Target, holo-[acyl-carrier-protein] synthase from Tenericutes bacterium ADurb.BinA155: MAIGCDIVKMSRIKTDPDFVALILSEKEQAIYATRHNKIEFLAGHFAAKEAFLKALGTGLAGAPLKTIEILYQETGAPYIVYNKQQYAVSISHDGEYAMAVVTL

Starting binder, a 124-residue nanobody numbered sequentially along its chain: QVQLVESGGGLVQAGDSLTLSCAASGRTDEVNSIGWFRQHPGKEREFVASINLRDGRTYYADSVKGRFTISRDDVKNMVYLQMNSLKPEDTAVYYCAADQFSTVSFHRLFYDYWGQGTQVTVSS

Folding the sequences together gives this model.
């Protein structure tokens, strides 16, 4: 079992379209369009995807972030989809920061 | 607020070794990683290697794995790129860059600070 984590300062997150498209898949952009706190959403997804890559180690370092999807159950709980497999993730926010933990 | 200065570039022959240096100064306490990118004429900067300054993890592009080694000297605030078994295709301008994200995606848009670059030329 591998664990990855990441913490992101929200002030680093940009909302211009090129930056959003770098991080989010089309499915995630559809969800993003429904959220009022754009920065928090982006920061959480960025943290989750970076945590996922860290859990995998150097094997997938440099993979495009938009290919790692953070989707939501009806309960609102997030999960990761990558290469048709699902993975556990937890995302938290506290003021200026977002963090995520991923287990493989 | 972070300044990066590369040095150590030059002209070498295929098969030779070369060490690049990156001197970091300013608000370096906020830098999470330092990496090396390179740029061939007319192309975008591409990732070469990175070291996370918090946990020491290193990452390499597939094209340089096994030949290049990134390392650091925390006392001197220096990051080094040891380039062995150089090939003509390694010819490029090499840039040192600093990342305030804790990224392992290594896309150039995540790096806020860049040096001026140092030319490496590998002749056959």
């Amino acid at each position: 079992m591998a664990i990855g984590c990441d913490i992101v300062k929200m002030s680093r997150i940009k909302t211009d379209p090129d930056f959003v498209a770098l991080i989010l898949s089309e499915k995630e952009q559809a969800i993003y369009a429904t959220r009022h706190n754009k920065i928090e959403f982006l920061a959480g997804h960025f943290a989750a995807k970076e945590a996922f890559l860290k859990a995998l180690g150097t094997g997938l370092a440099g993979a495009p972030l938009k290919t790692i999807e953070i989707l939501y159950q009806e309960t609102g709980a997030p999960y990761i989809v990558y290469n048709k497999q699902q993975y556990a993730v937890s995302i938290s926010h506290d003021g200026e920061y977002a963090m995520a933990v991923v287990t493989l | 607020q972070v300044q990066l200065v590369e040095s150590g570039g030059g002209l070498v022959q295929a098969g030779d070794s070369l060490t690049l240096s990156c001197a970091a100064s300013g608000r370096t306490d906020e830098v999470n990683s330092i990496g090396w990118f390179r740029q061939h004429p007319g192309k975008e900067r591409e990732f070469v290697a990175s070291i996370n300054l918090r946990d020491g993890r290193t990452y390499y592009a597939d094209s340089v794995k096994g030949r290049f080694t990134i390392s650091r000297d925390d006392v001197k605030n220096m990051v080094y790129l040891q380039m062995n078994s150089l090939k003509p295709e390694d010819t490029a301008v090499y840039y040192c860059a600093a990342d305030q994200f804790s990224t392992v995606s290594f896309h150039r848009l995540f790096y806020d600070y860049w040096g001026q670059g140092t030319q490496v030329t590998v002749s056959s």

The target site combines a hydrophobic helical surface (Phe19, Leu22, Phe46, Leu53, Leu65), charged residues (Asp6, Arg12, Glu50, Lys54) and a loop spanning Gly57 to Ala61. The nanobody engages it mainly through CDR3, with Tyr59 of CDR2 against the loop. All structures and binding effects described here are computed, not measured. The starting binder serves as the first working design.

## Design 1: Ser105→Ala and Phe110→Ala

With Ser105→Ala and Phe110→Ala, predicted association deteriorates. Binder Ser105 originally touches target Leu65, while Phe110 lies against target Phe19, Leu22, Phe46 and Leu65. The mutant cannot be placed reliably. Losing the ring's broad hydrophobic contact is a plausible cause, although the mutations are not separated.

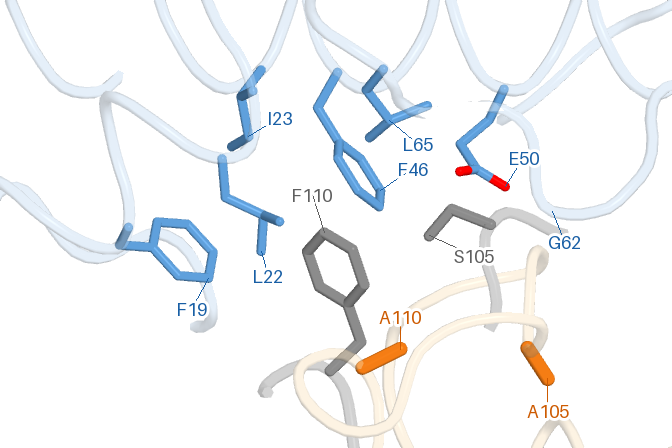
Ser105→Ala and Phe110→Ala overlaid on the earlier pose near target Phe19, Leu22, Phe46 and Leu65, with old side chains gray, new ones orange and target residues blue. Each close-up shows one of several predicted models, with close polar atoms joined by dashes; some don't hold up in repeat predictions, and the text doesn't count them.

## Design 2: Gln100→Glu

Gln100→Glu likely leaves complex formation about unchanged. Glutamate keeps glutamine's contact with target Arg12 and adds a salt bridge and a backbone hydrogen bond. Binder Val104, however, loses its backbone bond to target Gly62, which may offset the gain. Gln100 stays.

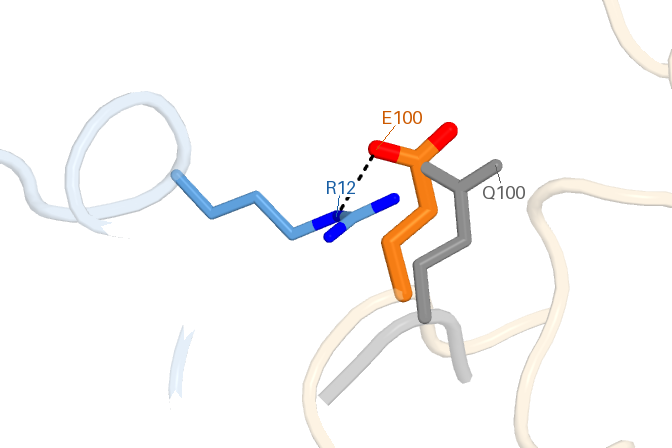
Gln100→Glu beside target Arg12.

## Design 3: Ser102→Lys and His107→Trp

Ser102→Lys with His107→Trp is predicted to bind worse than the working design. Binder Ser102 grazes target Asp6, Glu50 and Lys54, and His107 rests on target Leu22. Both replacements are larger and could crowd the interface, but no dependable pose emerges to test this.

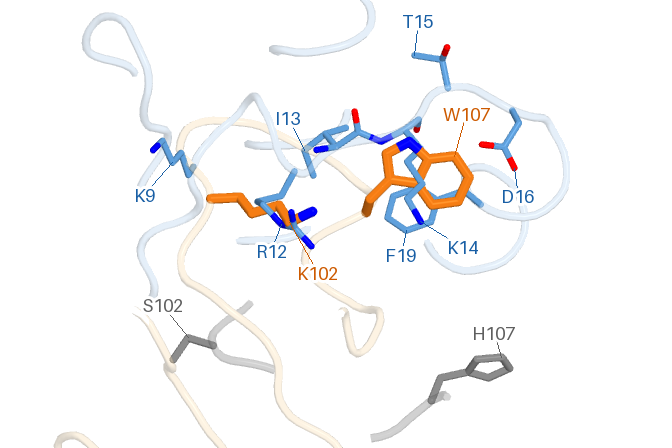
Ser102→Lys and His107→Trp overlaid on the earlier pose, with target Lys9, Arg12, Lys14 and Phe19.

## Design 4: Leu109→Pro

The binder carrying Leu109→Pro is expected to underperform the working design. Leucine lies against target Leu22, whereas the proline mutant has no well-defined binding position. Proline restricts the backbone and lacks an amide hydrogen, so it may distort CDR3 as well as shorten the side chain.

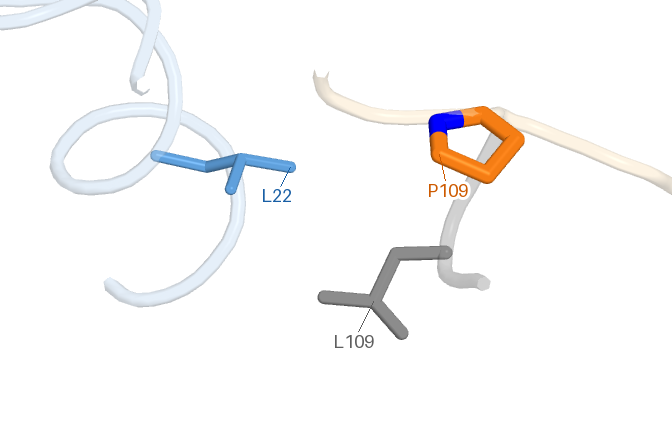
Leu109→Pro overlaid on the earlier pose beside target Leu22.

## Design 5: His107→Thr

With His107→Thr, modelled association weakens, and the binder's placement becomes uncertain. Threonine is shorter and branched near the backbone, so it may not reproduce histidine's contact with target Leu22. The starting binder remains the working design.

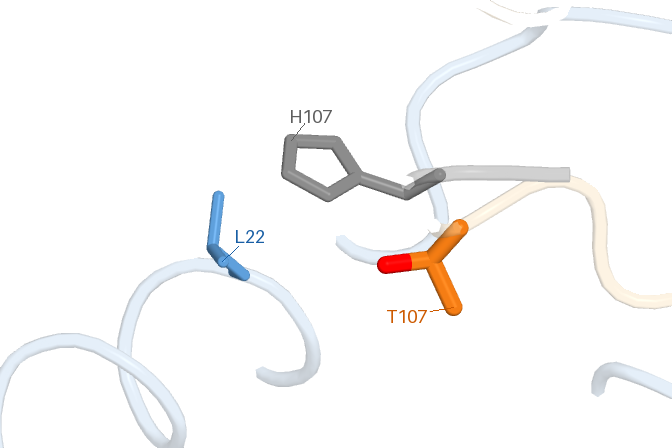
His107→Thr beside target Leu22.

## Design 6: Phe106→Val

Phe106→Val likely has little effect on complex formation. Both side chains contact target Ala61, suggesting that the ring is dispensable. Binder Phe101 gains contacts with target Ile13 and Phe19, and Ser102 with target Phe46, while the bond from Val104 to target Gly62 disappears. Phe106 stays.

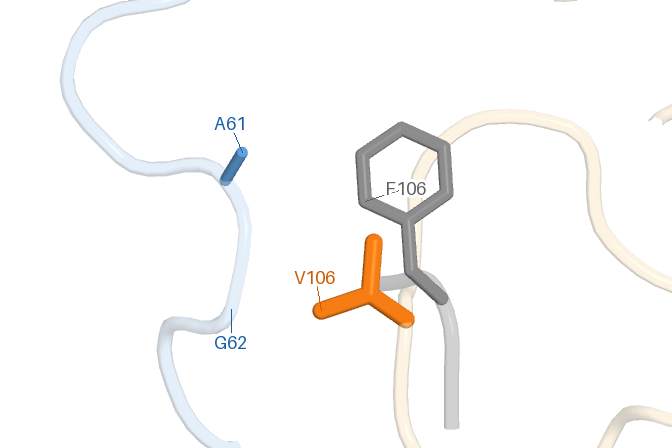
Phe106→Val beside target Ala61 and Gly62.

## Design 7: Asp112→Tyr

Asp112→Tyr is predicted to bind better than the working design. Aspartate makes no persistent target contact, but tyrosine hydrogen-bonds to the backbone of target Arg12 and lies against target Lys14. Its long ring and hydroxyl appear to extend the interface. Binder Glu30, in CDR1, also gains a salt bridge to Arg12. Tyr112 is carried forward.

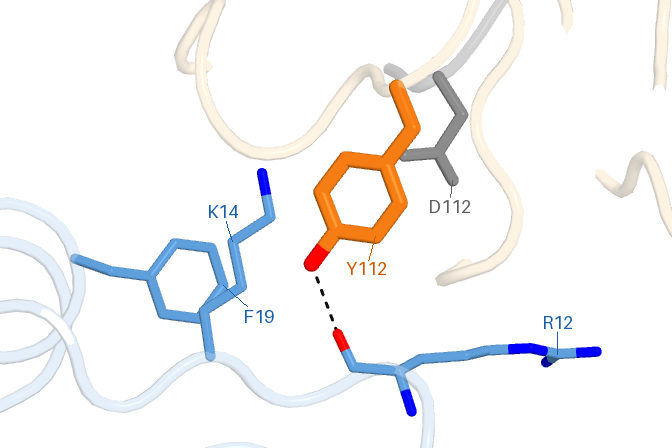
Asp112→Tyr with target Arg12, Lys14 and Phe19.

## Design 8: Phe101→Leu

The binder carrying Phe101→Leu is expected to outperform the working design. Leucine preserves the packing against target Arg12 and Phe46 but gives up target Val8, and binder Val104 loses its bond to target Gly62. These contacts do not explain the gain. Leu101 is adopted.

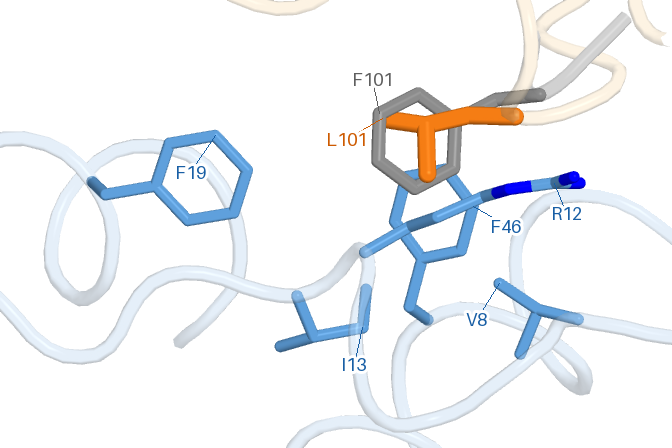
Phe101→Leu with target Val8, Arg12 and Phe46.

## Design 9: Asp99→Leu and Ser105→Tyr

With Asp99→Leu and Ser105→Tyr, predicted association improves. Binder position 99 has no lasting target contact in either form. At 105, serine's hydrogen bonds to target Glu50 and Gly62 give way to tyrosine packing that retains target Leu65 and adds Leu22.

Binder Thr103 and Leu109 gain contacts with target Phe46 and Asp18, respectively, while Glu30, Gln100 and Val104 lose polar interactions. Greater hydrophobic coverage may outweigh these losses, though Leu99 could act indirectly. Both mutations are kept.

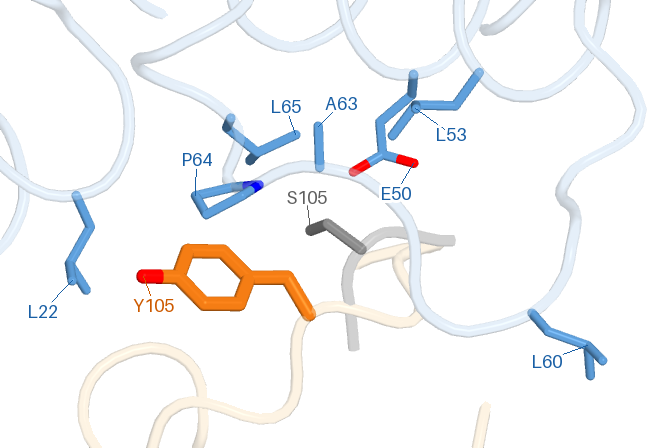
Ser105→Tyr with target Leu22, Glu50 and Leu65.

## Design 10: Tyr59→Phe and Leu101→Lys

Tyr59→Phe with Leu101→Lys likely disfavors complex formation strongly. Binder position 59 only brushes target Gly59 in either form. Lys101 trades leucine's packing on target Arg12 and Phe46 for a salt bridge to target Asp6, close to the like charge of target Lys54. Binder Tyr112 also loses its bond to Arg12. Lost packing and repulsion may dominate, but the two mutations are not tested separately.

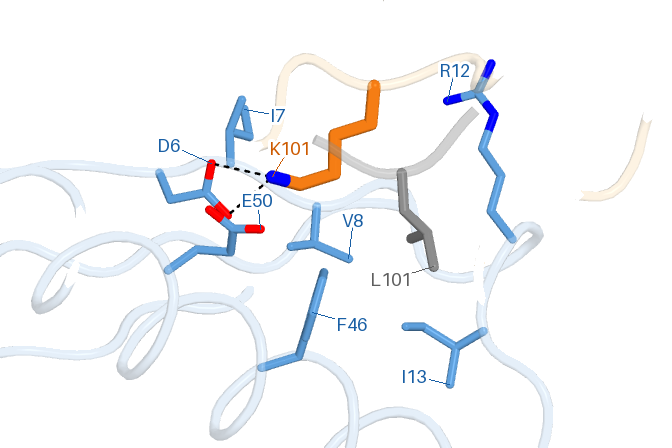
Leu101→Lys with target Asp6, Arg12 and Phe46.

## Design 11: Tyr59→Leu and Ser102→Thr

Tyr59→Leu with Ser102→Thr is predicted to bind far worse than the working design. Binder Leu59 now contacts target Leu60, and Thr102 hydrogen-bonds to target Asp6, where the original residues touch the target only lightly. The added contacts do not account for the decline. Designs 10 and 11 both replace Tyr59, which hints at a role for it without establishing one.

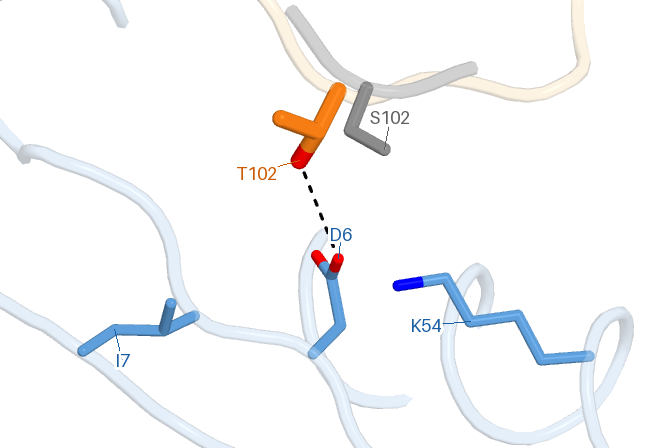
Ser102→Thr with target Asp6, Ile7 and Lys54.

## Design 12: Leu101→Phe and Thr103→Val

The binder carrying Leu101→Phe and Thr103→Val is expected to outperform the working design. Restored Phe101 contacts target Arg12 and Phe46, as leucine does. Binder Thr103 touches Phe46 and hydrogen-bonds to target Glu50, whereas Val103 bonds to Glu50 through its backbone and packs against target Glu50, Leu53, Lys54, Leu60 and Ala61.

Binder Ser102 gains hydrogen bonds to target Asp6 and Lys54, and Glu30 regains its salt bridge. Replacing a hydroxyl with a methyl at 103 may seat CDR3 better in this largely nonpolar recess, although that effect is not isolated. Both mutations are carried forward.

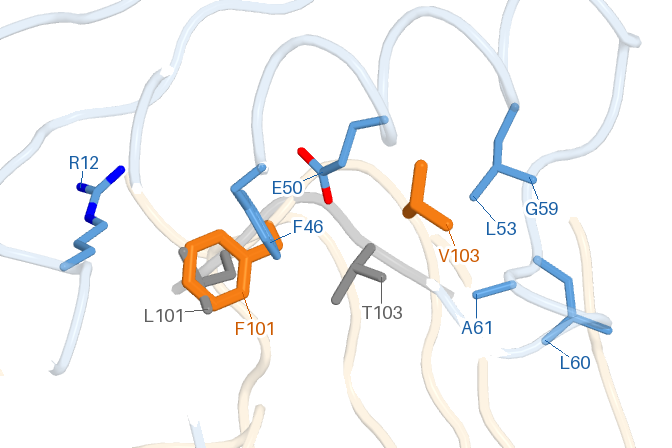
Leu101→Phe and Thr103→Val with target Arg12, Phe46, Glu50, Leu53 and Leu60.

## Design 13: Leu109→Phe and Tyr112→Leu

With Leu109→Phe and Tyr112→Leu, modelled association deteriorates. Binder Phe109 adds target Phe19 to its contacts with Asp18 and Leu22. Leu112 still touches target Arg12 but loses the backbone hydrogen bond and the packing on target Lys14. That loss is a plausible cause, consistent with design 7, though Phe109 may contribute.

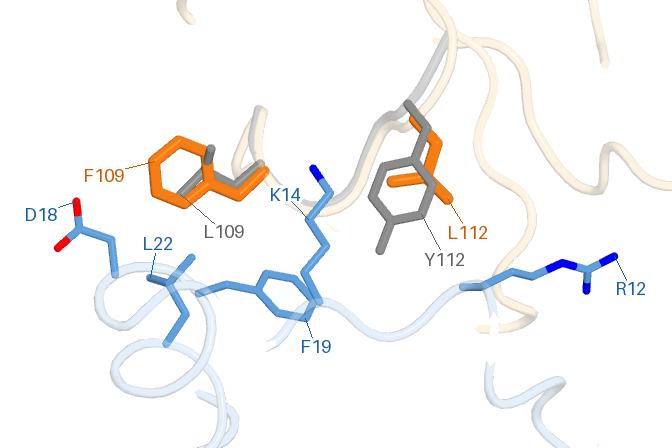
Leu109→Phe and Tyr112→Leu with target Arg12, Lys14, Asp18, Phe19 and Leu22.

## Design 14: Tyr105→Lys

Tyr105→Lys likely leaves complex formation about the same. In the working design, Tyr105 contacts target Phe46, Ala61 and Leu65 and hydrogen-bonds to target Glu50. Lysine keeps the Phe46 contact and forms a salt bridge with Glu50, which may compensate for reduced packing, including that of binder Val104 on target Leu60. Tyr105 stays.

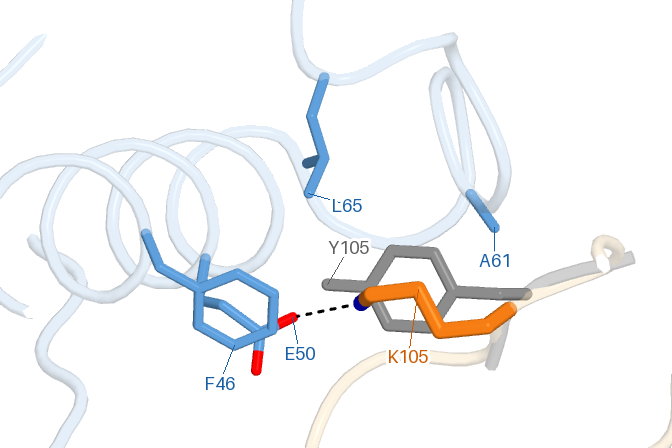
Tyr105→Lys with target Phe46, Glu50, Ala61 and Leu65.

## Design 15: Phe101→Tyr

Phe101→Tyr is predicted to bind worse than the working design. Tyrosine retains contact with target Phe46 but replaces packing on target Arg12 with a hydrogen bond to its backbone. That bond may not repay the cost of placing a hydroxyl in a spot suited to nonpolar side chains.

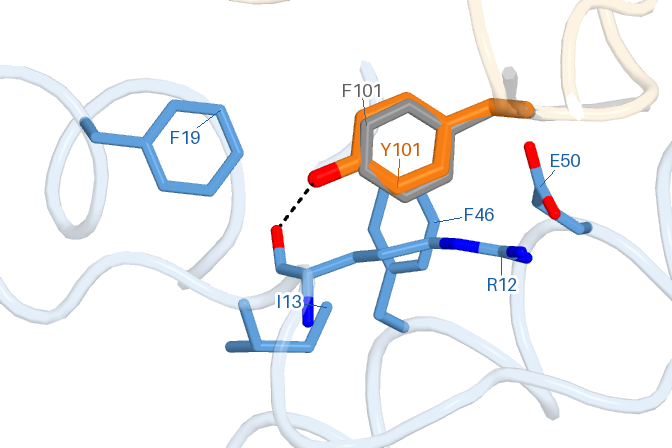
Phe101→Tyr with target Arg12, Ile13, Phe19 and Phe46.

## Design 16: Arg57→Ser and Phe110→Gly

The binder carrying Arg57→Ser and Phe110→Gly is expected to fall far short of the working design, and it yields no reliable pose. Binder Arg57, in CDR2, only skims target Gly57 to Gly59, whereas Phe110 covers the hydrophobic helical surface. As in design 1, losing the ring is the likelier cause, though it is never removed alone.

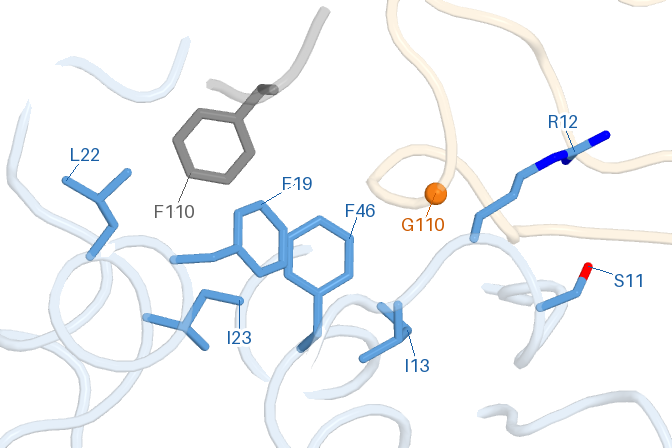
Phe110→Gly overlaid on the earlier pose near target Phe19, Leu22, Ile23 and Phe46.

## Overall result

Design 12 is the best overall, with a confidently modelled interface and far better predicted binding than the start. It carries Asp99→Leu, Thr103→Val, Ser105→Tyr and Asp112→Tyr, with position 101 back at phenylalanine.

Final sequence: QVQLVESGGGLVQAGDSLTLSCAASGRTDEVNSIGWFRQHPGKEREFVASINLRDGRTYYADSVKGRFTISRDDVKNMVYLQMNSLKPEDTAVYYCAALQFSVVYFHRLFYYYWGQGTQVTVSS

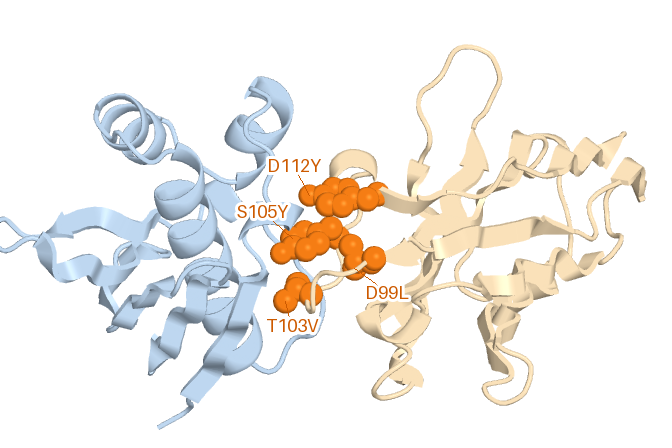
The final complex, with the target pale blue, the binder pale orange and side chains that differ from the start as orange spheres.

The predictions favor a CDR3 that covers the target's hydrophobic surface. Binder Phe110 spans target Phe19, Leu22, Phe46 and Leu65, while His107 and Leu109 flank Leu22. Binder position 101 suits leucine or phenylalanine against target Arg12 and Phe46. Valine fits at 103, near target Leu53 and Leu60, and Val104 bonds backbone to backbone with the target loop.

Polar groups are favored at particular places. Binder position 105 accepts tyrosine or lysine, both reaching target Phe46 and Glu50. A small serine at 102 links target Asp6 and Lys54, while Tyr112 and Glu30 engage target Arg12. Binder positions 100 and 106 tolerate glutamate and valine, respectively.

The predictions argue against threonine at 107, proline at 109 and tyrosine at 101. Paired mutations also caution against shrinking Phe110, placing lysine at 101, enlarging Ser102, or replacing Tyr59 or Tyr112. An added hydrogen bond or salt bridge does not by itself improve predicted binding, especially when it displaces packing.